Substitutions in a nanobody directed at a bacterial sorting-domain protein

The target is a secretion system C-terminal sorting domain-containing protein from candidate-phyla bacteria, possibly a single domain of it: MLVPVGREIVLMFNEASPSLTLRVYDPSGRQVDELHVPQTGGTVSWGEGYGAGVYFIRIEGDASATTQKVILIH

The starting binder is a 124-residue nanobody: QVQLQQSGGGLVQAGGSLRLSCAASGRTSSIYTVGWFRQAPGKEREFVGGINVRGGTKTYADSVRGRFTISRDDAKATVYLQMNSLKPEDTAVYYCATHNSRIYRLEEEDFDIWGQGTQVTVSS

The predicted pose of the binder on its target:
């Protein structure tokens, strides 16, 4: 499984995707960010204002949710 | 409380570039999200992109991905939309907008403060 690594993390979605809620957690389980993106297709880049480390992005659609581990570096 | 003043539009040939500015005044410390929308003649207003001015999160609609870039200058309380590789279909009135929620929300109805609009015309 590929773990995204970078100064920021780019998520891509298409117009067929539902509107999404993204919840970002640190390793202690604390929610550090929340994003609501429209159903227009496109990209979200996240991470610029956050310190280096491991984060978990929970991607919530209408009927399902997945969690993606990501790694920010400087 | 917050006002948005737009500038930077104009006429440009296809393939050209323009940079739009969205300058905030008033209680700018309450601004967390700035969104860009556009409305072509006879069409509904559509989302172009957005930025969380605190955390730097950026979002772009698929129609502008790779061509438009959003940036900010915190000292001037200004958000920019750099538009490159412009196409005739980018012709529209462009609006910046904001809301005061700490949650990064980008649906058109989430925004309650709007700039006056800036015309961009791309000739073929």
């Amino acid at each position: 499984m590929l773990v995204p690594v970078g100064r920021e993390i780019v998520l891509m979605f298409n117009e067929a995707s539902p509107s999404l809620t993204l919840r970002v957690y640190d390793p202690s389980g604390r929610q550090v960010d929340e994003l609501h993106v429209p159903q227009t297709g496109g990209t979200v880049s996240w991470g610029e204002g956050y310190g280096a480390g491991v984060y978990f992005i929970r991607i919530e659609g209408d009927a399902s949710a997945t969690t993606q581990k990501v790694i920010l570096i400087h | 409380q917050v006002q948005l003043q737009q500038s930077g539009g104009g006429l440009v040939q296809a393939g050209g570039s323009l940079r739009l500015s969205c300058a905030a005044s008033g209680r700018t410390s309450s601004i967390y999200t700035v969104g860009w929308f556009r409305q072509a003649p006879g069409k509904e207003r559509e989302f172009v992109g957005g930025i969380n001015v605190r955390g730097g999160t950026k979002t772009y609609a698929d129609s502008v991905r790779g061509r438009f870039t959003i940036s900010r200058d915190d000292a001037k309380a200004t958000v920019y939309l750099q538009m490159n590789s412009l196409k005739p279909e980018d012709t529209a009135v462009y609006y910046c907008a904001t809301h005061n929620s700490r949650i990064y929300r980008l649906e058109e109805e989430d925004f309650d403060i709007w700039g006056q609009g800036t015309q961009v015309t791309v000739s073929s």

The site comprises target strand residues Met12, Asp33 to Val37 and Thr43 to Trp46, with loop residues Glu15, Pro38, Thr40 to Gly42 and Glu48 to Tyr50. Initially, the binder's CDR2 and neighbouring framework run along target Gly41 to Gly49, while CDR3 covers target Glu34 to Pro38. Numbering is sequential along each chain and follows no antibody scheme.

All structures and effects described here come from computation, not experiment. Each mutant is made from and compared with the working design, the best so far. Substituted residues always belong to the binder.

1. For Ile103Leu/Arg105Ile, in CDR3, predicted affinity is sharply down. Ile103 packs against target Glu34 and His36, and Arg105 against the same histidine. Leucine moves a branch point and isoleucine replaces a long, charged chain, so either could spoil the fit. The mutant cannot be placed reliably on the target, leaving its new contacts unknown.

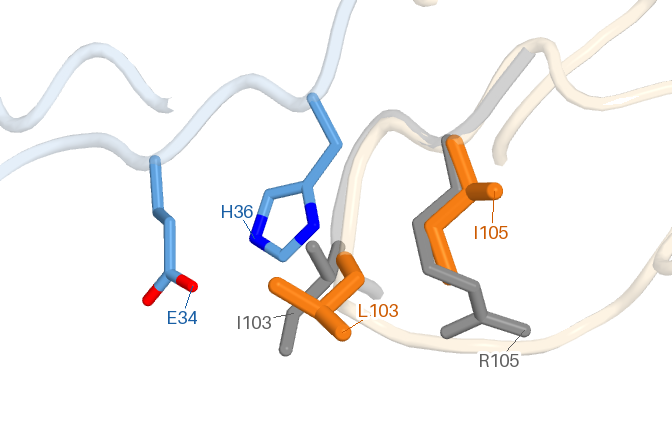
Ile103Leu/Arg105Ile overlaid on the earlier pose near target Glu34 and His36, with old side chains gray, new ones orange and target residues blue. Only one of the repeated predictions is pictured each time, with dashes for its possible hydrogen bonds; the text counts only contacts that most of the models share.

2. Here Thr57Lys/Lys58His, in CDR2, is examined. Predicted binding is greatly diminished, and no dependable pose emerges. Thr57 rests on target Leu35, an unpromising neighbour for a charge. Lys58 makes a backbone hydrogen bond with target Ser45 and a salt bridge with target Glu48, which the shorter, mostly neutral histidine is unlikely to maintain.

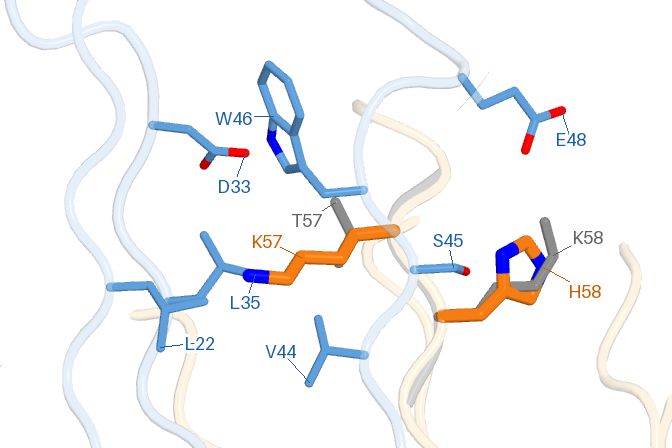
Thr57Lys/Lys58His overlaid on the earlier pose near target Leu35, Ser45 and Glu48.

3. The Asn52Arg/Thr57Val mutant, also in CDR2, is predicted to bind more strongly than the working design. Asn52 has no steady contact, whereas arginine reaches target Asp33 and forms a salt bridge. Val57 keeps the packing on target Leu35, with a methyl in place of threonine's hydroxyl, which plausibly suits that nonpolar surface. The gain comes despite the binder losing Lys58's salt bridge to target Glu48 and Leu106's backbone hydrogen bond to target His36. Both substitutions are carried forward, their separate contributions unknown.

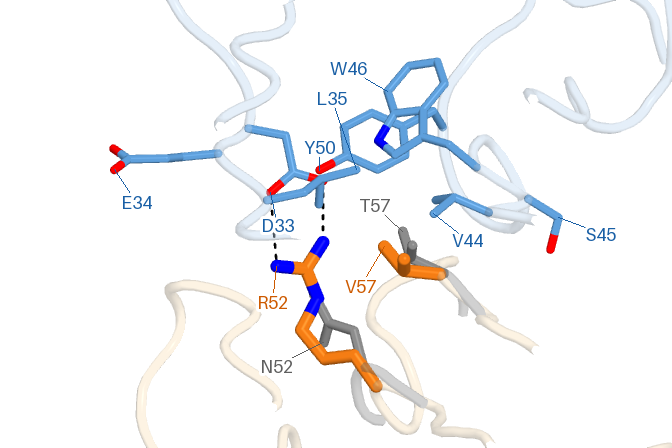
Asn52Arg/Thr57Val beside target Asp33 and Leu35.

4. With Arg52Phe/Glu107Ile, computed affinity falls steeply. Phenylalanine cannot reproduce the salt bridge to target Asp33, nor can isoleucine supply the hydrogen bond from CDR3's Glu107 to target Ser19. Two polar contacts are given up together, and the modelled placement becomes unreliable.

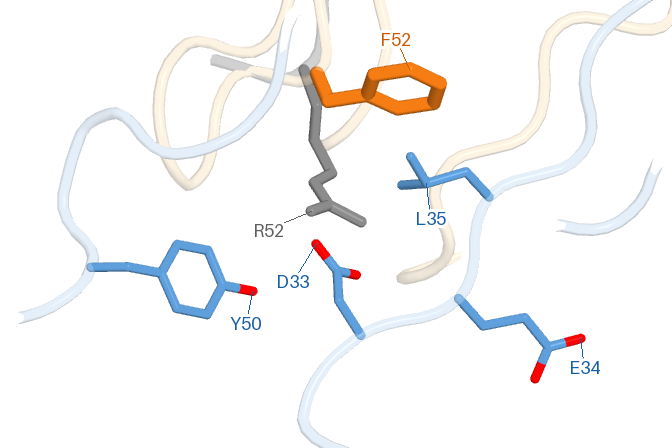
Arg52Phe overlaid on the earlier pose near target Asp33 and Tyr50.

5. Next comes Gly55Arg/Lys58Arg/Glu107Gly, which enhances predicted binding. In CDR2, Gly55 only grazes target Asp33, Glu48 and Tyr50, while Arg55 packs against that tyrosine and hydrogen-bonds to the backbone of target Gly49. Arg58 retains the backbone pairing with target Ser45 and adds a second hydrogen bond to it. Gly107 has no steady contact, so the bond to target Ser19 appears dispensable. The extra CDR2 contacts, and a more positive binder facing an acidic site, may explain the gain. All three substitutions enter the working design.

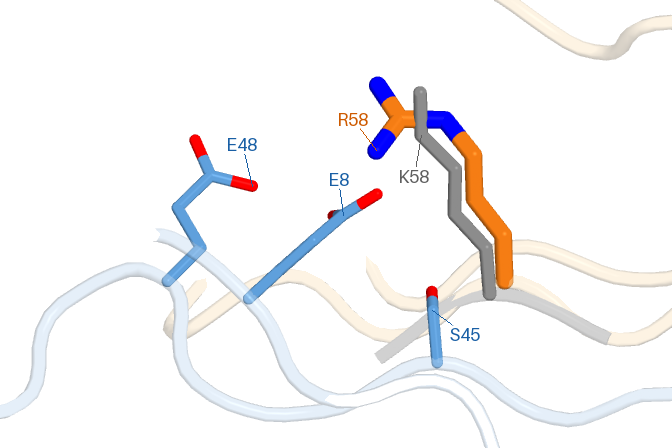
Lys58Arg with target Glu8, Ser45 and Glu48.

6. The Arg52Asn/Tyr104Phe mutant appears to bind far less strongly in the prediction, with no settled pose. Restoring asparagine removes the salt bridge to target Asp33. In CDR3, Tyr104 packs on target Leu35 and pairs backbones with target His36. Phenylalanine could in principle do both, and the starting design tolerates Asn52, so the contacts do not fully explain so large a drop.

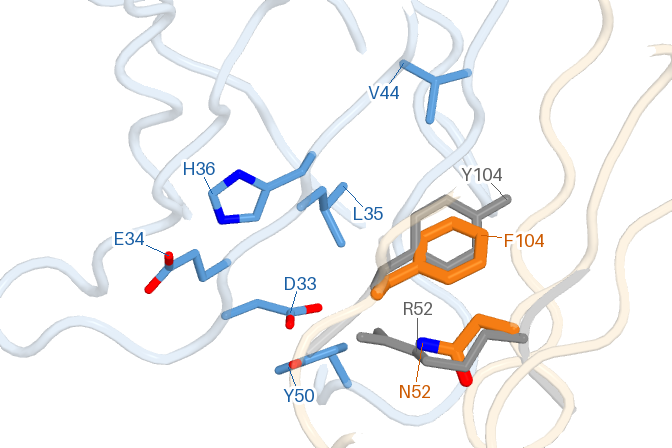
Arg52Asn/Tyr104Phe overlaid on the earlier pose near target Asp33, Leu35 and His36.

7. Predicted affinity drops heavily for Arg58Leu/Leu106Phe, whose position on the target is uncertain. Arg58 bonds to target Ser45 through its backbone, which leucine could also do, but the positive charge near target Glu48 disappears. CDR3's Leu106 sits against target Pro38, where a rigid ring may fit poorly.

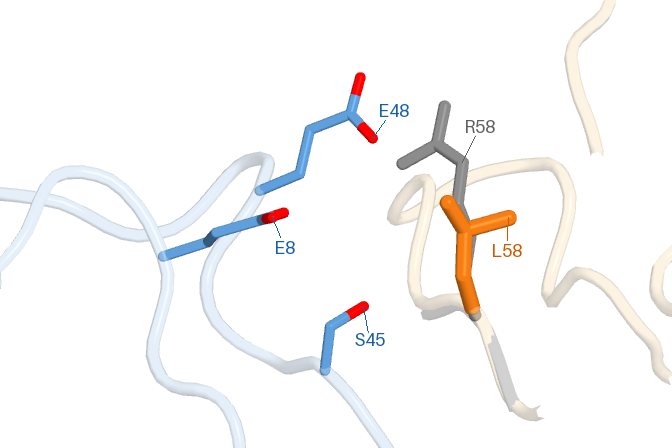
Arg58Leu overlaid on the earlier pose near target Glu8, Ser45 and Glu48.

8. The pair Arg52Tyr/Gly56Ala greatly weakens modelled binding and leaves no trustworthy pose. Tyrosine can donate a hydrogen bond but has no positive charge to offer target Asp33. Gly56, in CDR2, bonds to target Glu48 through its backbone, which alanine need not prevent. The lost salt bridge is the readier explanation, though it is not tested alone.

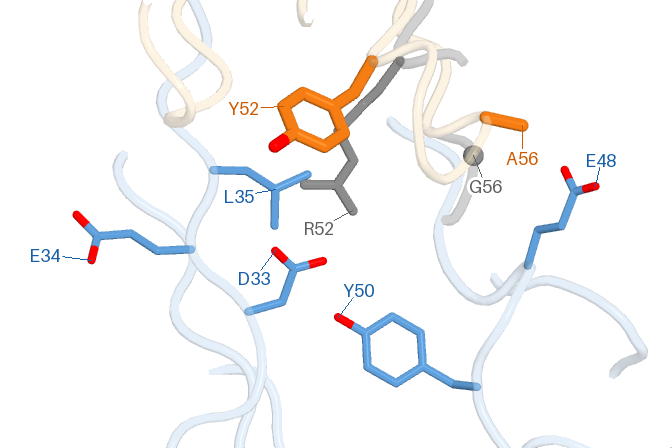
Arg52Tyr/Gly56Ala with target Asp33, Glu48 and Tyr50.

9. The Arg55Ile/Arg58Asp mutant is expected to bind much less strongly than the working design. Isoleucine lacks the side-chain donors with which Arg55 reaches the backbone of target Gly49, and may cover target Tyr50 less well. Aspartate reverses the charge beside target Ser45, near acidic Glu48. Repulsion is plausible, but the pose is too uncertain to show it.

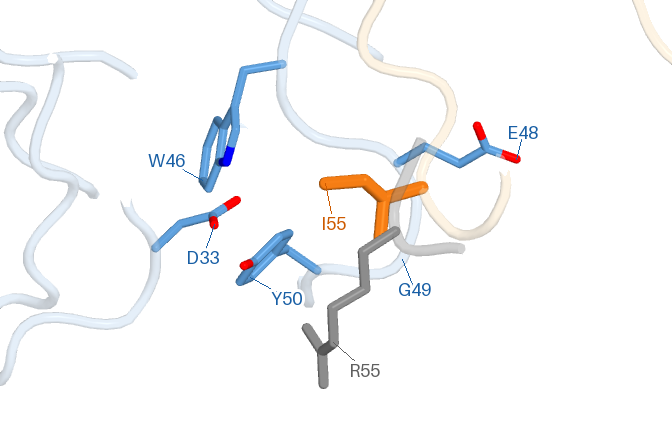
Arg55Ile overlaid on the earlier pose near target Glu48, Gly49 and Tyr50.

10. For Gly56Leu/Ser101Asn, predicted affinity is up. Leu56 preserves the backbone hydrogen bond to target Glu48 and now also packs against that residue, whose side chain has a nonpolar stem. Position 101, in CDR3, makes no steady contact before or after. The added packing is the likelier source of the gain, although an indirect effect of Asn101 remains possible. Binder Arg72 loses a salt bridge to target Glu48, and Arg55 is left with its packing on target Tyr50. Both substitutions are kept.

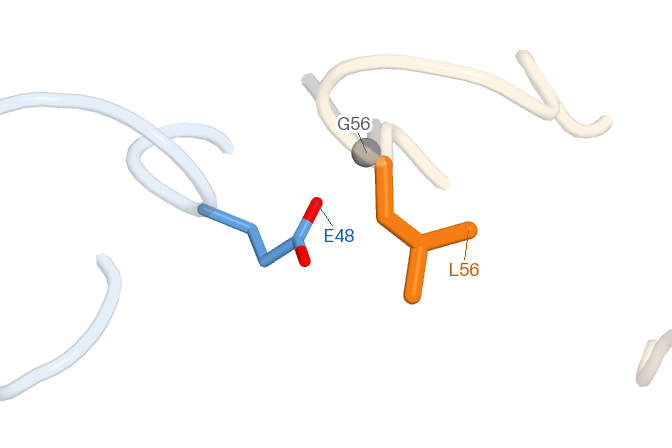
Gly56Leu beside target Glu48.

11. Here Tyr104Phe/Arg105Phe is examined. Computed binding is severely reduced, without a credible placement. Position 104 keeps a ring for target Leu35 but loses its hydroxyl, while position 105 trades a flexible cation for a rigid ring next to target His36. Tyr104Phe also occurs in mutant 6, hinting that the hydroxyl matters, though no contact shows why.

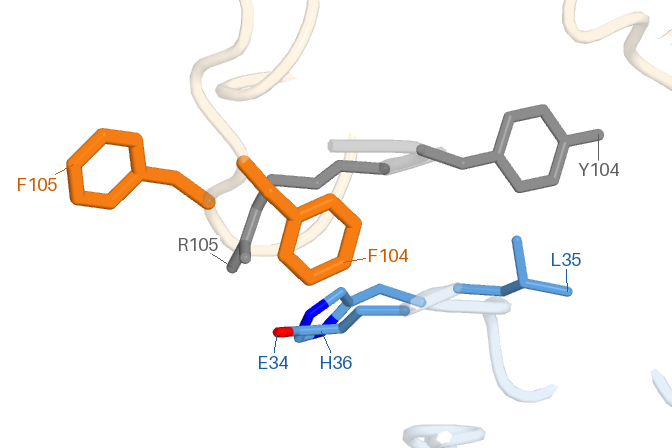
Tyr104Phe/Arg105Phe overlaid on the earlier pose near target Glu34, Leu35 and His36.

12. The Arg55His/Tyr104Arg mutant seems, by prediction, to bind far more weakly, and its pose is unresolved. Histidine offers target Tyr50 less reach and little charge. Arginine replaces the ring on target Leu35 with a charged group, suggesting that added positive charge does not help everywhere.

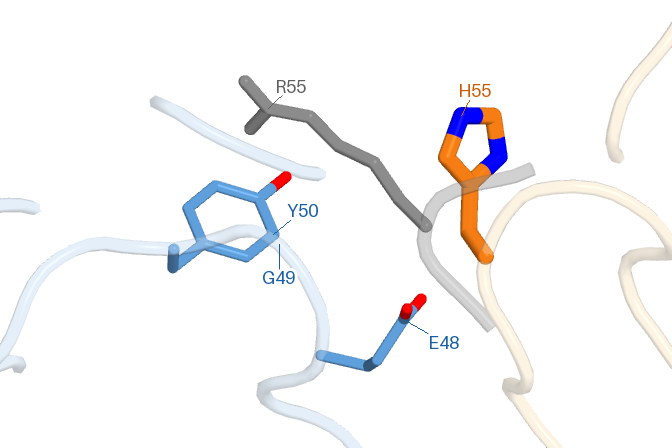
Arg55His overlaid on the earlier pose near target Glu48, Gly49 and Tyr50.

13. With Arg55Leu/Tyr104Asn/Arg105Asn, expected affinity is far lower and no clear binding mode remains. The original side chains pack on target Tyr50, Leu35 and His36, respectively. All three replacements are shorter and two positive charges go, so the damage may be spread over both loops.

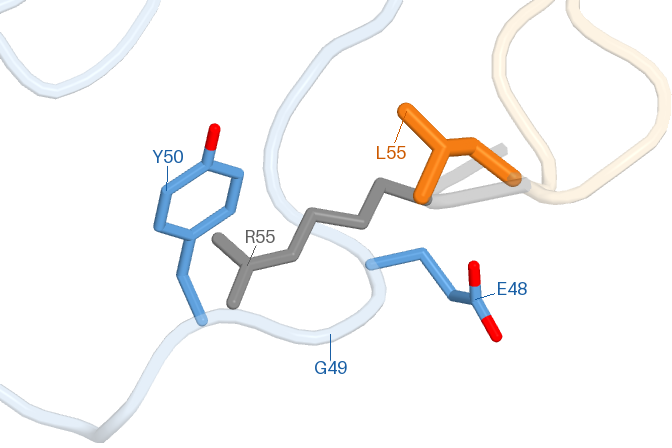
Arg55Leu overlaid on the earlier pose near target Glu48, Gly49 and Tyr50.

14. Combining Leu56Gly/Leu106Phe markedly diminishes predicted binding, leaving the placement in doubt. Glycine surrenders the packing on target Glu48, and phenylalanine enlarges the side chain facing target Pro38. Earlier working designs tolerate Gly56, so suspicion falls on Phe106, which mutant 7 also carries.

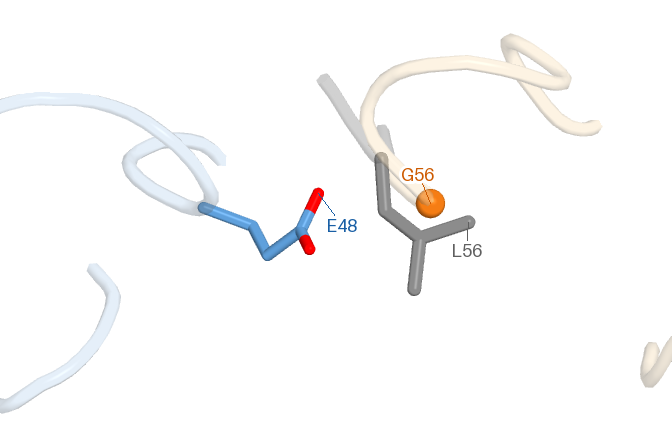
Leu56Gly overlaid on the earlier pose near target Glu48.

15. The Arg52His/Leu56Lys/Arg58His mutant is modelled as binding much less strongly than the working design. Histidine is a short, weakly basic stand-in for arginine, both opposite target Asp33 and beside target Ser45. Lysine might pair with target Glu48, where leucine packs, but no reliable pose supports that, and any benefit is outweighed.

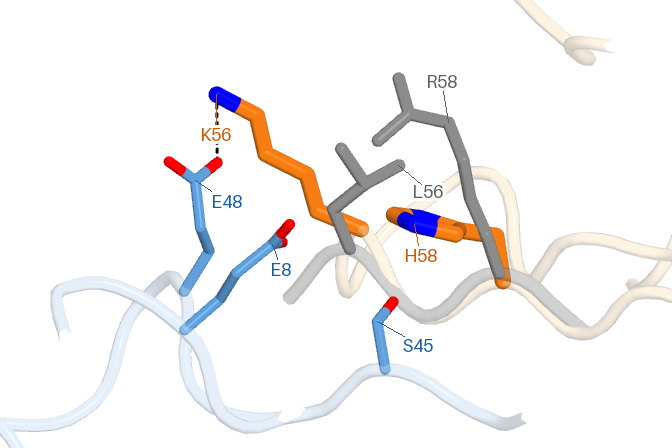
Arg52His/Leu56Lys/Arg58His, shown around positions 56 and 58 with target Glu8, Ser45 and Glu48.

16. For Arg55Ala/Leu106Arg, computed affinity is down by a wide margin, with no convincing pose. Alanine removes most of the side chain lying on target Tyr50, and arginine brings a charge to the nonpolar contact with target Pro38. Either could contribute.

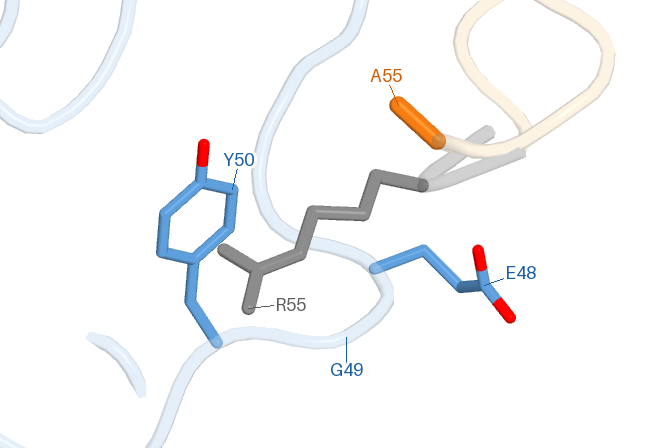
Arg55Ala overlaid on the earlier pose near target Glu48, Gly49 and Tyr50.

The best design overall is mutant 10, which carries Asn52Arg/Gly55Arg/Gly56Leu/Thr57Val/Lys58Arg/Ser101Asn/Glu107Gly. It is predicted to bind far better than the start, with moderate confidence in the modelled interface.

Its sequence is: QVQLQQSGGGLVQAGGSLRLSCAASGRTSSIYTVGWFRQAPGKEREFVGGIRVRRLVRTYADSVRGRFTISRDDAKATVYLQMNSLKPEDTAVYYCATHNNRIYRLGEEDFDIWGQGTQVTVSS

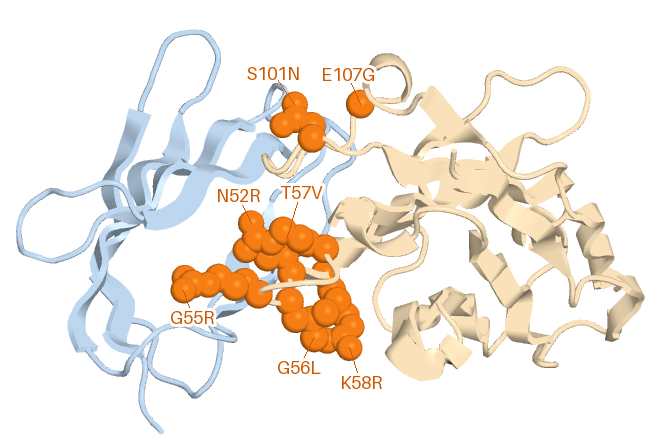
The final complex, with the target pale blue, the binder pale orange and side chains that differ from the start as orange spheres.

The predictions favor a CDR2 that mixes long, positive side chains with nonpolar packing: Arg52 for target Asp33, Arg55 on target Tyr50, Leu56 on target Glu48, Val57 on target Leu35 and Arg58 beside target Ser45. Backbone pairing underlies this arrangement, joining binder Arg58, Tyr60, Asp62 and Tyr104 to target Ser45, Thr43, Gly41 and His36, respectively. In the framework, Phe47 packs on target Pro38 and Thr40, and Arg65 on target Thr43. Binder Asp62 lies near the like charge of target Glu15, a possible liability that remains untested.

In CDR3, the predictions favor keeping Ile103 on target Glu34, Tyr104 on target Leu35, Arg105 on target His36 and Leu106 on target Pro38, while positions 101 and 107 need no steady contact. They disfavor neutral or acidic replacements for the CDR2 arginines, charges against target Leu35 or Pro38, and even conservative changes from 103 to 106. Since every mutant combines substitutions, these preferences are inferences from combinations rather than verdicts on single residues.